The target was a transcription factor zinc-finger domain-containing protein, possibly a single domain of it.

Target sequence: MCPVCGYDLDFEPWSGKRASHDNCPSCGIEFGYHDVPAASGAKGSREEIYLKWREKWVSDGMKWSISEWSRPSNWDPMEQLKQIKRGLR

Starting nanobody, numbered sequentially along the chain: QVQLVESGGGLVQPGGSLRLSCAASGFTLSNYFVNWYRQVPGQGLEWVTSILTDGFPYYADSVKGRFTVSRDNPKSTVSLQMNSLKPEDTGVYYCMAILSGNPNEKHWGQGTQVTVSS

In silico complex, binder last:
Amino acid sequence: MCPVCGYDLDFEPWSGKRASHDNCPSCGIEFGYHDVPAASGAKGSREEIYLKWREKWVSDGMKWSISEWSRPSNWDPMEQLKQIKRGLR
Amino acid sequence: QVQLVESGGGLVQPGGSLRLSCAASGFTLSNYFVNWYRQVPGQGLEWVTSILTDGFPYYADSVKGRFTVSRDNPKSTVSLQMNSLKPEDTGVYYCMAILSGNPNEKHWGQGTQVTVSS
Repeated sequence: MCPVCGYDLDFEPWSGKRASHDNCPSCGIEFGYHDVPAASGAKGSREEIYLKWREKWVSDGMKWSISEWSRPSNWDPMEQLKQIKRGLR
Repeated sequence: QVQLVESGGGLVQPGGSLRLSCAASGFTLSNYFVNWYRQVPGQGLEWVTSILTDGFPYYADSVKGRFTVSRDNPKSTVSLQMNSLKPEDTGVYYCMAILSGNPNEKHWGQGTQVTVSS
């Protein structure tokens, strides 16, 4: 599950210290890049980075980020968000 | 006819409060999430806050703790309570409603002016 937007990923974002280096197709975050401060320049903990990415995704209208034709026909970003903690712990 | 209309803007002193309203006509807001943006002179649109269909809010860091967004689905309105206003909050405030599950269906308001000045 994507920790940003709640999309049901077919890969684990992280396996211990190893990043997947894959994108969430829903919110567009790349695990091992955008969530790594040294790589992307992002600030804060991983949880804070995910919250900021979520806020940006929501502020942009919760659009499907990777290839519109790959978007599932039953995709609902509001139902997706119910599957995660939507704020900081 | 489908319309989204902001109201409640005005001139207030620093530290003051305003309550903006975003009202839908010709459609109901219950299946829409609503974003508030502001256009500050000399800058593009800035995201202020979002409210999801179930009322869960997000806030820009610049307004956290000062602004509260809420919704009243029976009245098809979203409200933005703005407290402890600062001169940098000055701008034209827009609401935008996006249909859940269909982000291509969206409606913009025409904007309401907020001026914070002594």

All structures and binding effects here were computed rather than measured, and may be mistaken.

## Mutant 1

The mutation p.Lys106Arg changed a CDR3 lysine lying near the like-charged target Lys63. The mutant was predicted to bind about as well as the starting design, which remained the lead. Arginine kept the positive charge beside Lys63, so any repulsion probably persisted.

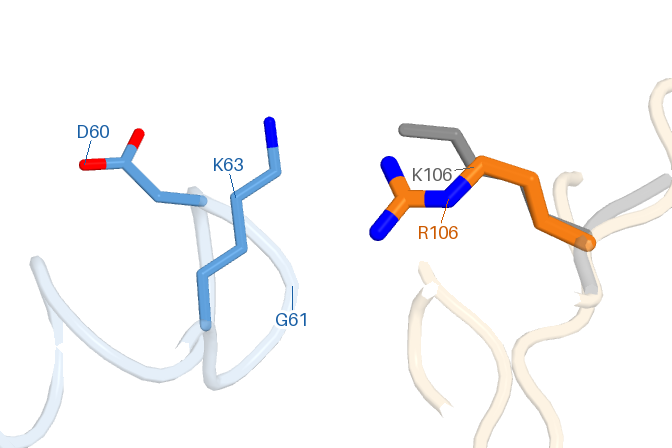
Close-up of p.Lys106Arg with target Asp60, Gly61 and Lys63, showing the old side chain in gray, the new in orange and target residues in blue. Throughout, dashed lines are the polar contacts of just the one model drawn; the text goes by what most predictions agree on, which may be fewer bonds.

## Mutant 2

In CDR2, p.Asp54Glu lengthened an acid that formed a salt bridge with target Arg86. Modelling suggested a far less potent binder than the current lead, and no reliable binding arrangement emerged. Since the charge was unchanged, the extra methylene probably did not fit the site.

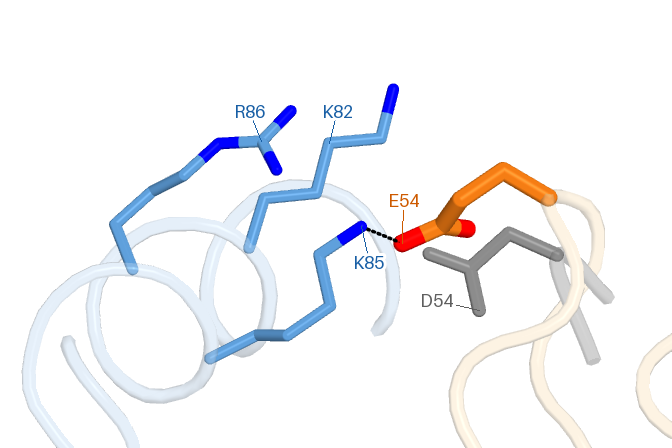
Close-up of p.Asp54Glu with target Lys82, Lys85 and Arg86.

## Mutant 3

The mutation p.Phe56Arg replaced a CDR2 ring resting against target Arg86. The computed interaction lost much of the current lead's strength, and the mutant could not be placed with confidence. An aromatic face suits arginine's flat, charged group, whereas another arginine may have repelled it.

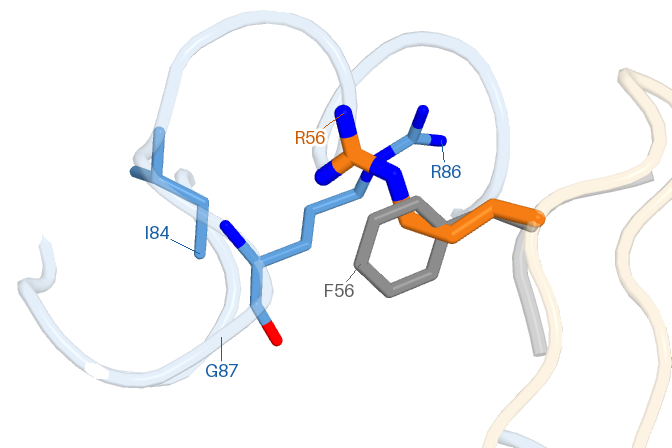
Close-up of p.Phe56Arg with target Ile84, Arg86 and Gly87, the mutant superimposed on the earlier design's pose.

## Mutant 4

CDR3 received p.Ser100Pro and p.Pro103Thr together. Ser100 had hydrogen-bonded to target Asp76 and contacted Met78, while Pro103 grazed target Gly61. This mutant was predicted to be a far stronger binder and became the current lead.

Pro100 only brushed target Gly61, and Thr103 hydrogen-bonded through its backbone to target Lys63. Binder Phe33 and Leu52 gained contact with target Val58, although binder Asn35 and Tyr37 lost hydrogen bonds to the backbone of target Val58 and Ser59, respectively. Proline restricts a backbone, so relocating it may have reshaped the loop and reseated the binder. Neither mutation could be credited alone.

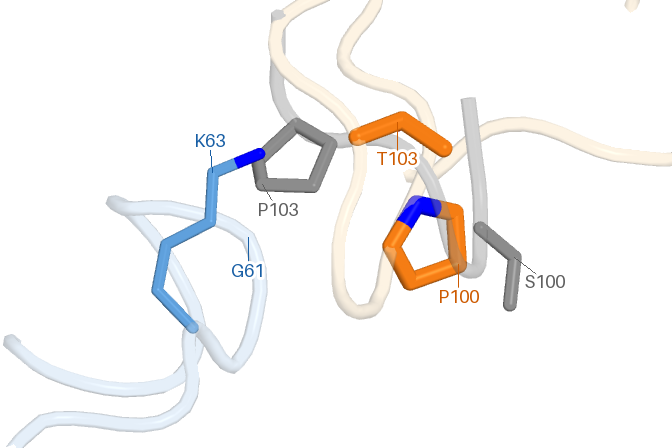
Close-up of p.Ser100Pro and p.Pro103Thr with target Gly61 and Lys63, the old binder superimposed on the new pose.

## Mutant 5

The pair p.Phe33Thr and p.Phe56Asn removed a CDR1 ring covering target Val58, Gly61, Met62 and Met78, and the ring against target Arg86. Predicted potency fell below the current lead's. Thr33 hardly reached target Val58 and Met62, Asn56 lay against target Lys85, and binder Asp54 and Tyr58 lost their polar bonds to Arg86. Reduced hydrophobic cover, a loosened hold on Arg86, or both could have been responsible.

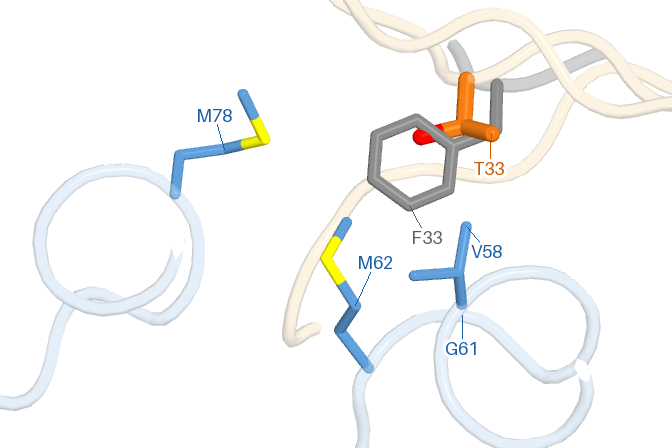
Close-up of p.Phe33Thr with target Val58, Gly61, Met62 and Met78.

## Mutant 6

The mutation p.Asp54Glu returned on the new lead, where Asp54 still paired with target Arg86. The modelled interaction lost strength against the current lead. Glu54 found no stable partner, binder Tyr58 lost its hydrogen bond to the Arg86 backbone, and binder Leu52 left target Met78. On both backgrounds, aspartate's shorter reach appeared to matter.

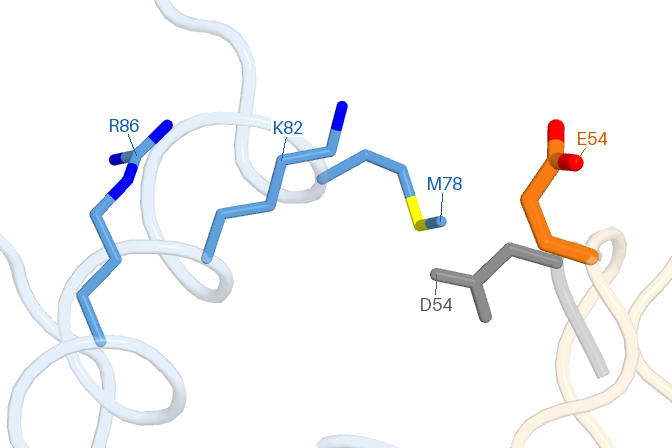
Close-up of p.Asp54Glu with target Met78, Lys82 and Arg86.

## Mutant 7

In CDR2, p.Leu52Tyr replaced a leucine nestled against target Val58 and Met78. The mutant was predicted to be a far weaker binder than the current lead and had no dependable pose. The rigid ring and its hydroxyl probably fitted this nonpolar patch poorly.

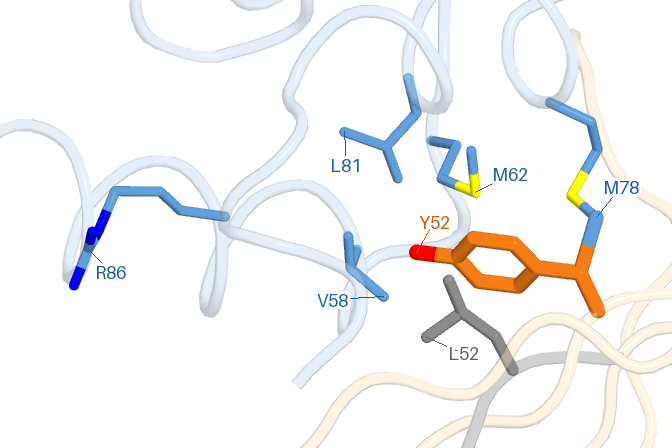
Close-up of p.Leu52Tyr with target Val58, Met62, Met78, Leu81 and Arg86.

## Mutant 8

The mutations p.Asn35Lys and p.Gly101Arg introduced long, positive side chains. Asn35, in CDR1, had lain against target Ser59 and hydrogen-bonded to its backbone, while Gly101, in CDR3, shared a backbone hydrogen bond with target Gly61. Expected potency dropped far below the current lead's, with no trustworthy complex. Either charge may have been hard to accommodate so close to the target backbone.

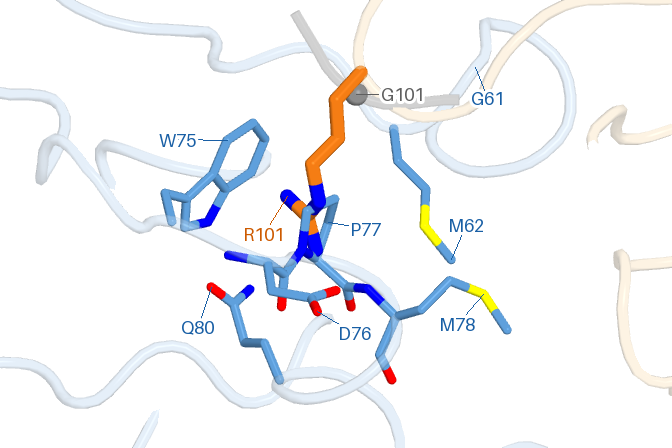
Close-up of p.Gly101Arg with target Gly61, Met62, Trp75, Asp76, Pro77, Met78 and Gln80, the mutant superimposed on the earlier design's pose.

## Mutant 9

This mutant combined p.Tyr58Met in CDR2 with p.Asn102Tyr in CDR3. Tyr58 had spanned target Leu51, Arg54, Glu55, Val58 and Arg86, hydrogen-bonding to the Arg86 backbone. Asn102 had hydrogen-bonded to target Glu68 and contacted Arg71. The predicted interaction was weaker than the current lead's.

Met58 retained only target Arg54 and Val58, Tyr102 only target Arg71, and the salt bridge from binder Asp54 disappeared. Both substitutions gave up hydrogen bonds, so either could have contributed.

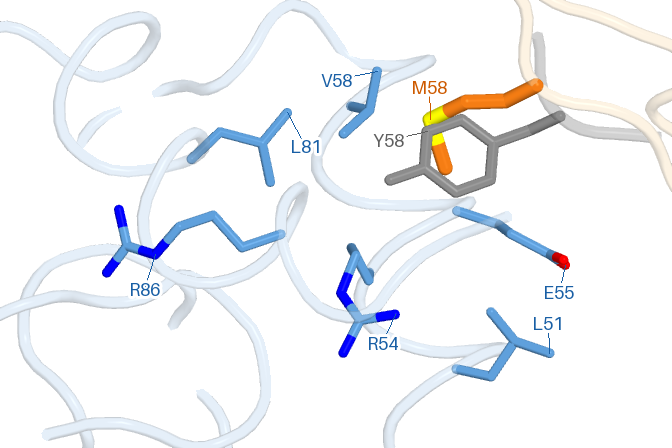
Close-up of p.Tyr58Met with target Leu51, Arg54, Glu55, Val58, Leu81 and Arg86.

## Mutant 10

The mutation p.Thr103Tyr altered the residue whose backbone bonded to target Lys63. It was modelled as a roughly equally effective binder, and the current lead stayed. Tyr103 made no lasting contact, suggesting that neither that bond nor threonine itself was essential.

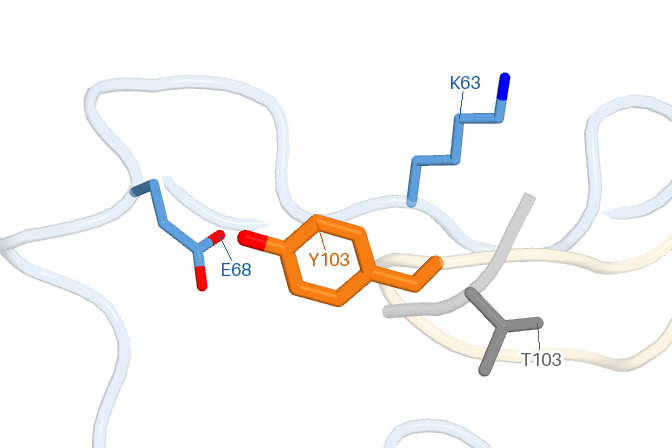
Close-up of p.Thr103Tyr with target Lys63 and Glu68.

## Mutant 11

In CDR3, p.Leu99Arg replaced a leucine that only skimmed target Gly61 and Lys63. Predicted potency was about level with the current lead, which was retained. Arg99 merely brushed Gly61, so its charge probably lay clear of the interface.

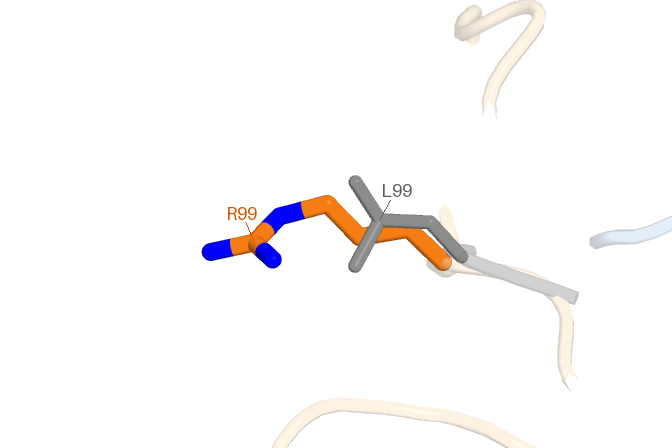
Close-up of p.Leu99Arg, with no target residue near enough to be drawn.

## Mutant 12

The CDR3 pair p.Ile98Gln and p.Asn104Trp changed an isoleucine lying against target Asp60 and Gly61 and an asparagine grazing target Lys63. The computed interaction lost strength against the current lead. Gln98 made only faint contact, Trp104 made nothing consistent, and binder Asn35 let go of target Ser59. Poorer packing at position 98 was a plausible cause, though it was not isolated.

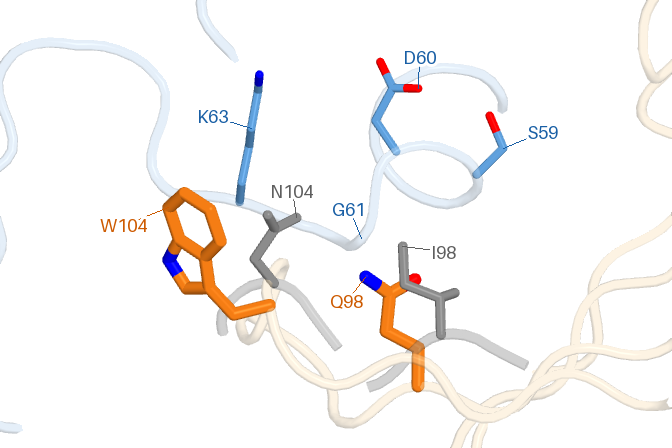
Close-up of p.Ile98Gln and p.Asn104Trp with target Ser59, Asp60, Gly61 and Lys63.

## Mutant 13

The same residues, beside target Asp60, Gly61 and Lys63, were changed by p.Ile98Val and p.Asn104Asp. This mutant was predicted to be a far weaker binder than the current lead. Val98 kept only Gly61, and Asp104 formed no salt bridge with Lys63. Binder Asn102 and Thr103 lost their hydrogen bonds to target Glu68 and Lys63, respectively. The loop may have shifted, but the contacts did not fully explain so large a drop.

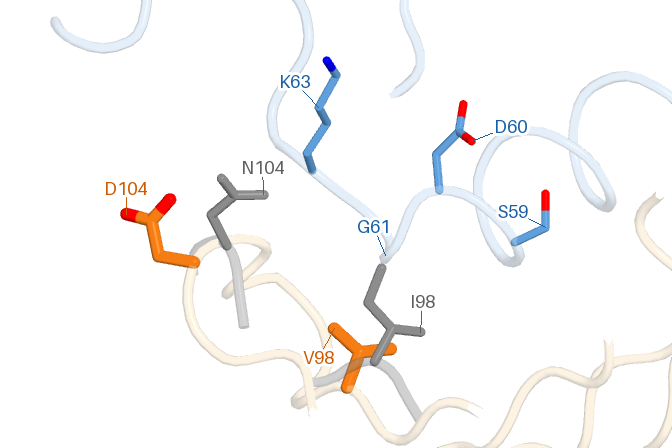
Close-up of p.Ile98Val and p.Asn104Asp with target Ser59, Asp60, Gly61 and Lys63.

## Mutant 14

Together, p.Asn35Ser and p.Leu52Ala shortened the side chains that met target Ser59 and the Val58–Met78 patch. Modelled potency was far below the current lead's, and the binder's placement was uncertain. Serine may have fallen short of the target backbone, and alanine may have left a cavity. Mutants with larger residues at these positions had also fared badly, consistent with a need for closely matched size.

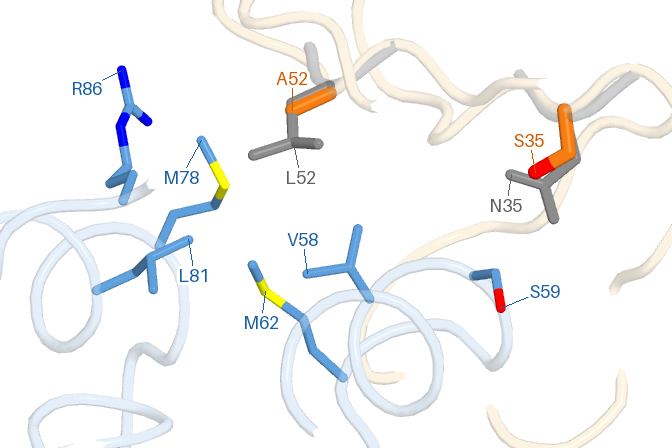
Close-up of p.Leu52Ala and p.Asn35Ser with target Val58, Ser59, Met62, Met78, Leu81 and Arg86, the mutant superimposed on the earlier design's pose.

## Mutant 15

The mutations p.Phe56Tyr and p.Gly101Phe altered the ring against target Arg86 and the glycine bonded to target Gly61. The predicted interaction roughly kept the strength of the current lead, which stayed in place.

Tyr56 still lay against Arg86. Phe101 preserved the backbone bond and reached target Met62, Pro77 and Met78, so glycine was not required there. Losses elsewhere, including the bond from binder Asn102 to target Glu68, may have offset the added packing.

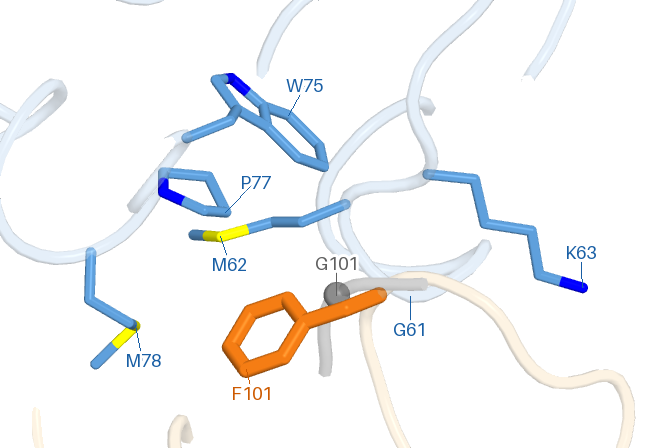
Close-up of p.Gly101Phe with target Gly61, Met62, Lys63, Trp75, Pro77 and Met78.

## Mutant 16

In CDR1, p.Phe33Leu replaced the ring covering target Val58, Gly61, Met62 and Met78. The mutant was predicted to be a stronger binder and became the current lead.

Leu33 kept only Gly61 and Met62, but binder Leu52 now reached target Arg86, binder Pro100 met target Met78, and binder Asn102 met target Trp64. Leucine may have let its neighbors settle closer while retaining hydrophobic cover that threonine had lacked.

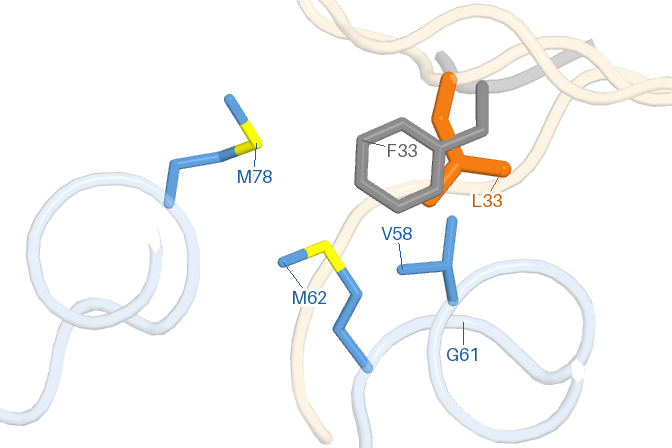
Close-up of p.Phe33Leu with target Val58, Gly61, Met62 and Met78.

## The design and its target

The best design carried p.Phe33Leu, p.Ser100Pro and p.Pro103Thr. It was predicted to bind far more strongly than the starting nanobody, with a confidently modelled interface.

Final sequence: QVQLVESGGGLVQPGGSLRLSCAASGFTLSNYLVNWYRQVPGQGLEWVTSILTDGFPYYADSVKGRFTVSRDNPKSTVSLQMNSLKPEDTGVYYCMAILPGNTNEKHWGQGTQVTVSS

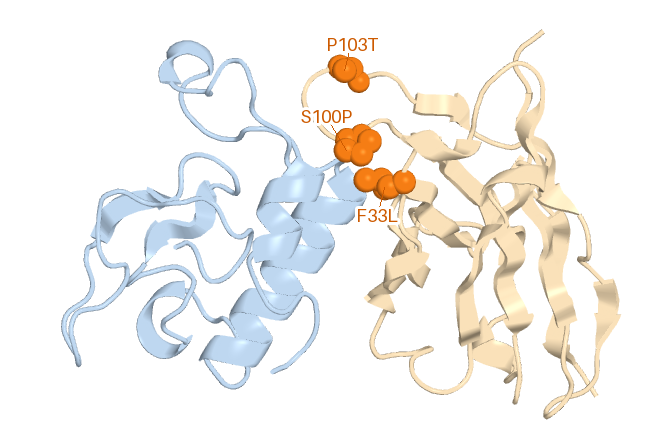
The whole final complex, with the target in pale blue, the binder in pale orange and side chains differing from the start as orange spheres.

The predictions favored medium-sized hydrophobic side chains over target Val58, Gly61, Met62 and Met78, supplied by binder Leu33, Leu52, Ile98 and Pro100. Around target Arg86, they favored a short acid at binder position 54, an aromatic ring at 56 and tyrosine at 58, which also covered the target helix from Leu51 to Val58.

Polar contacts came from binder Asn35 to the target Ser59 backbone, from the binder backbone at 101 to target Gly61, and from binder Asn102 to target Trp64 and Glu68. In the framework, Trp47 lay against target Glu55 and Ser59, and Asp61 paired with target Lys52, though neither was varied. Binder positions 99, 103 and 106 tolerated the single substitutions tried.

The predictions argued most clearly against tyrosine at binder position 52, glutamate at 54 and arginine at 56. Less certainly, because the evidence came from paired mutations, they discouraged a small polar residue at 33 or 56, shrinking Leu52, and replacing Asn35, Tyr58 or Ile98.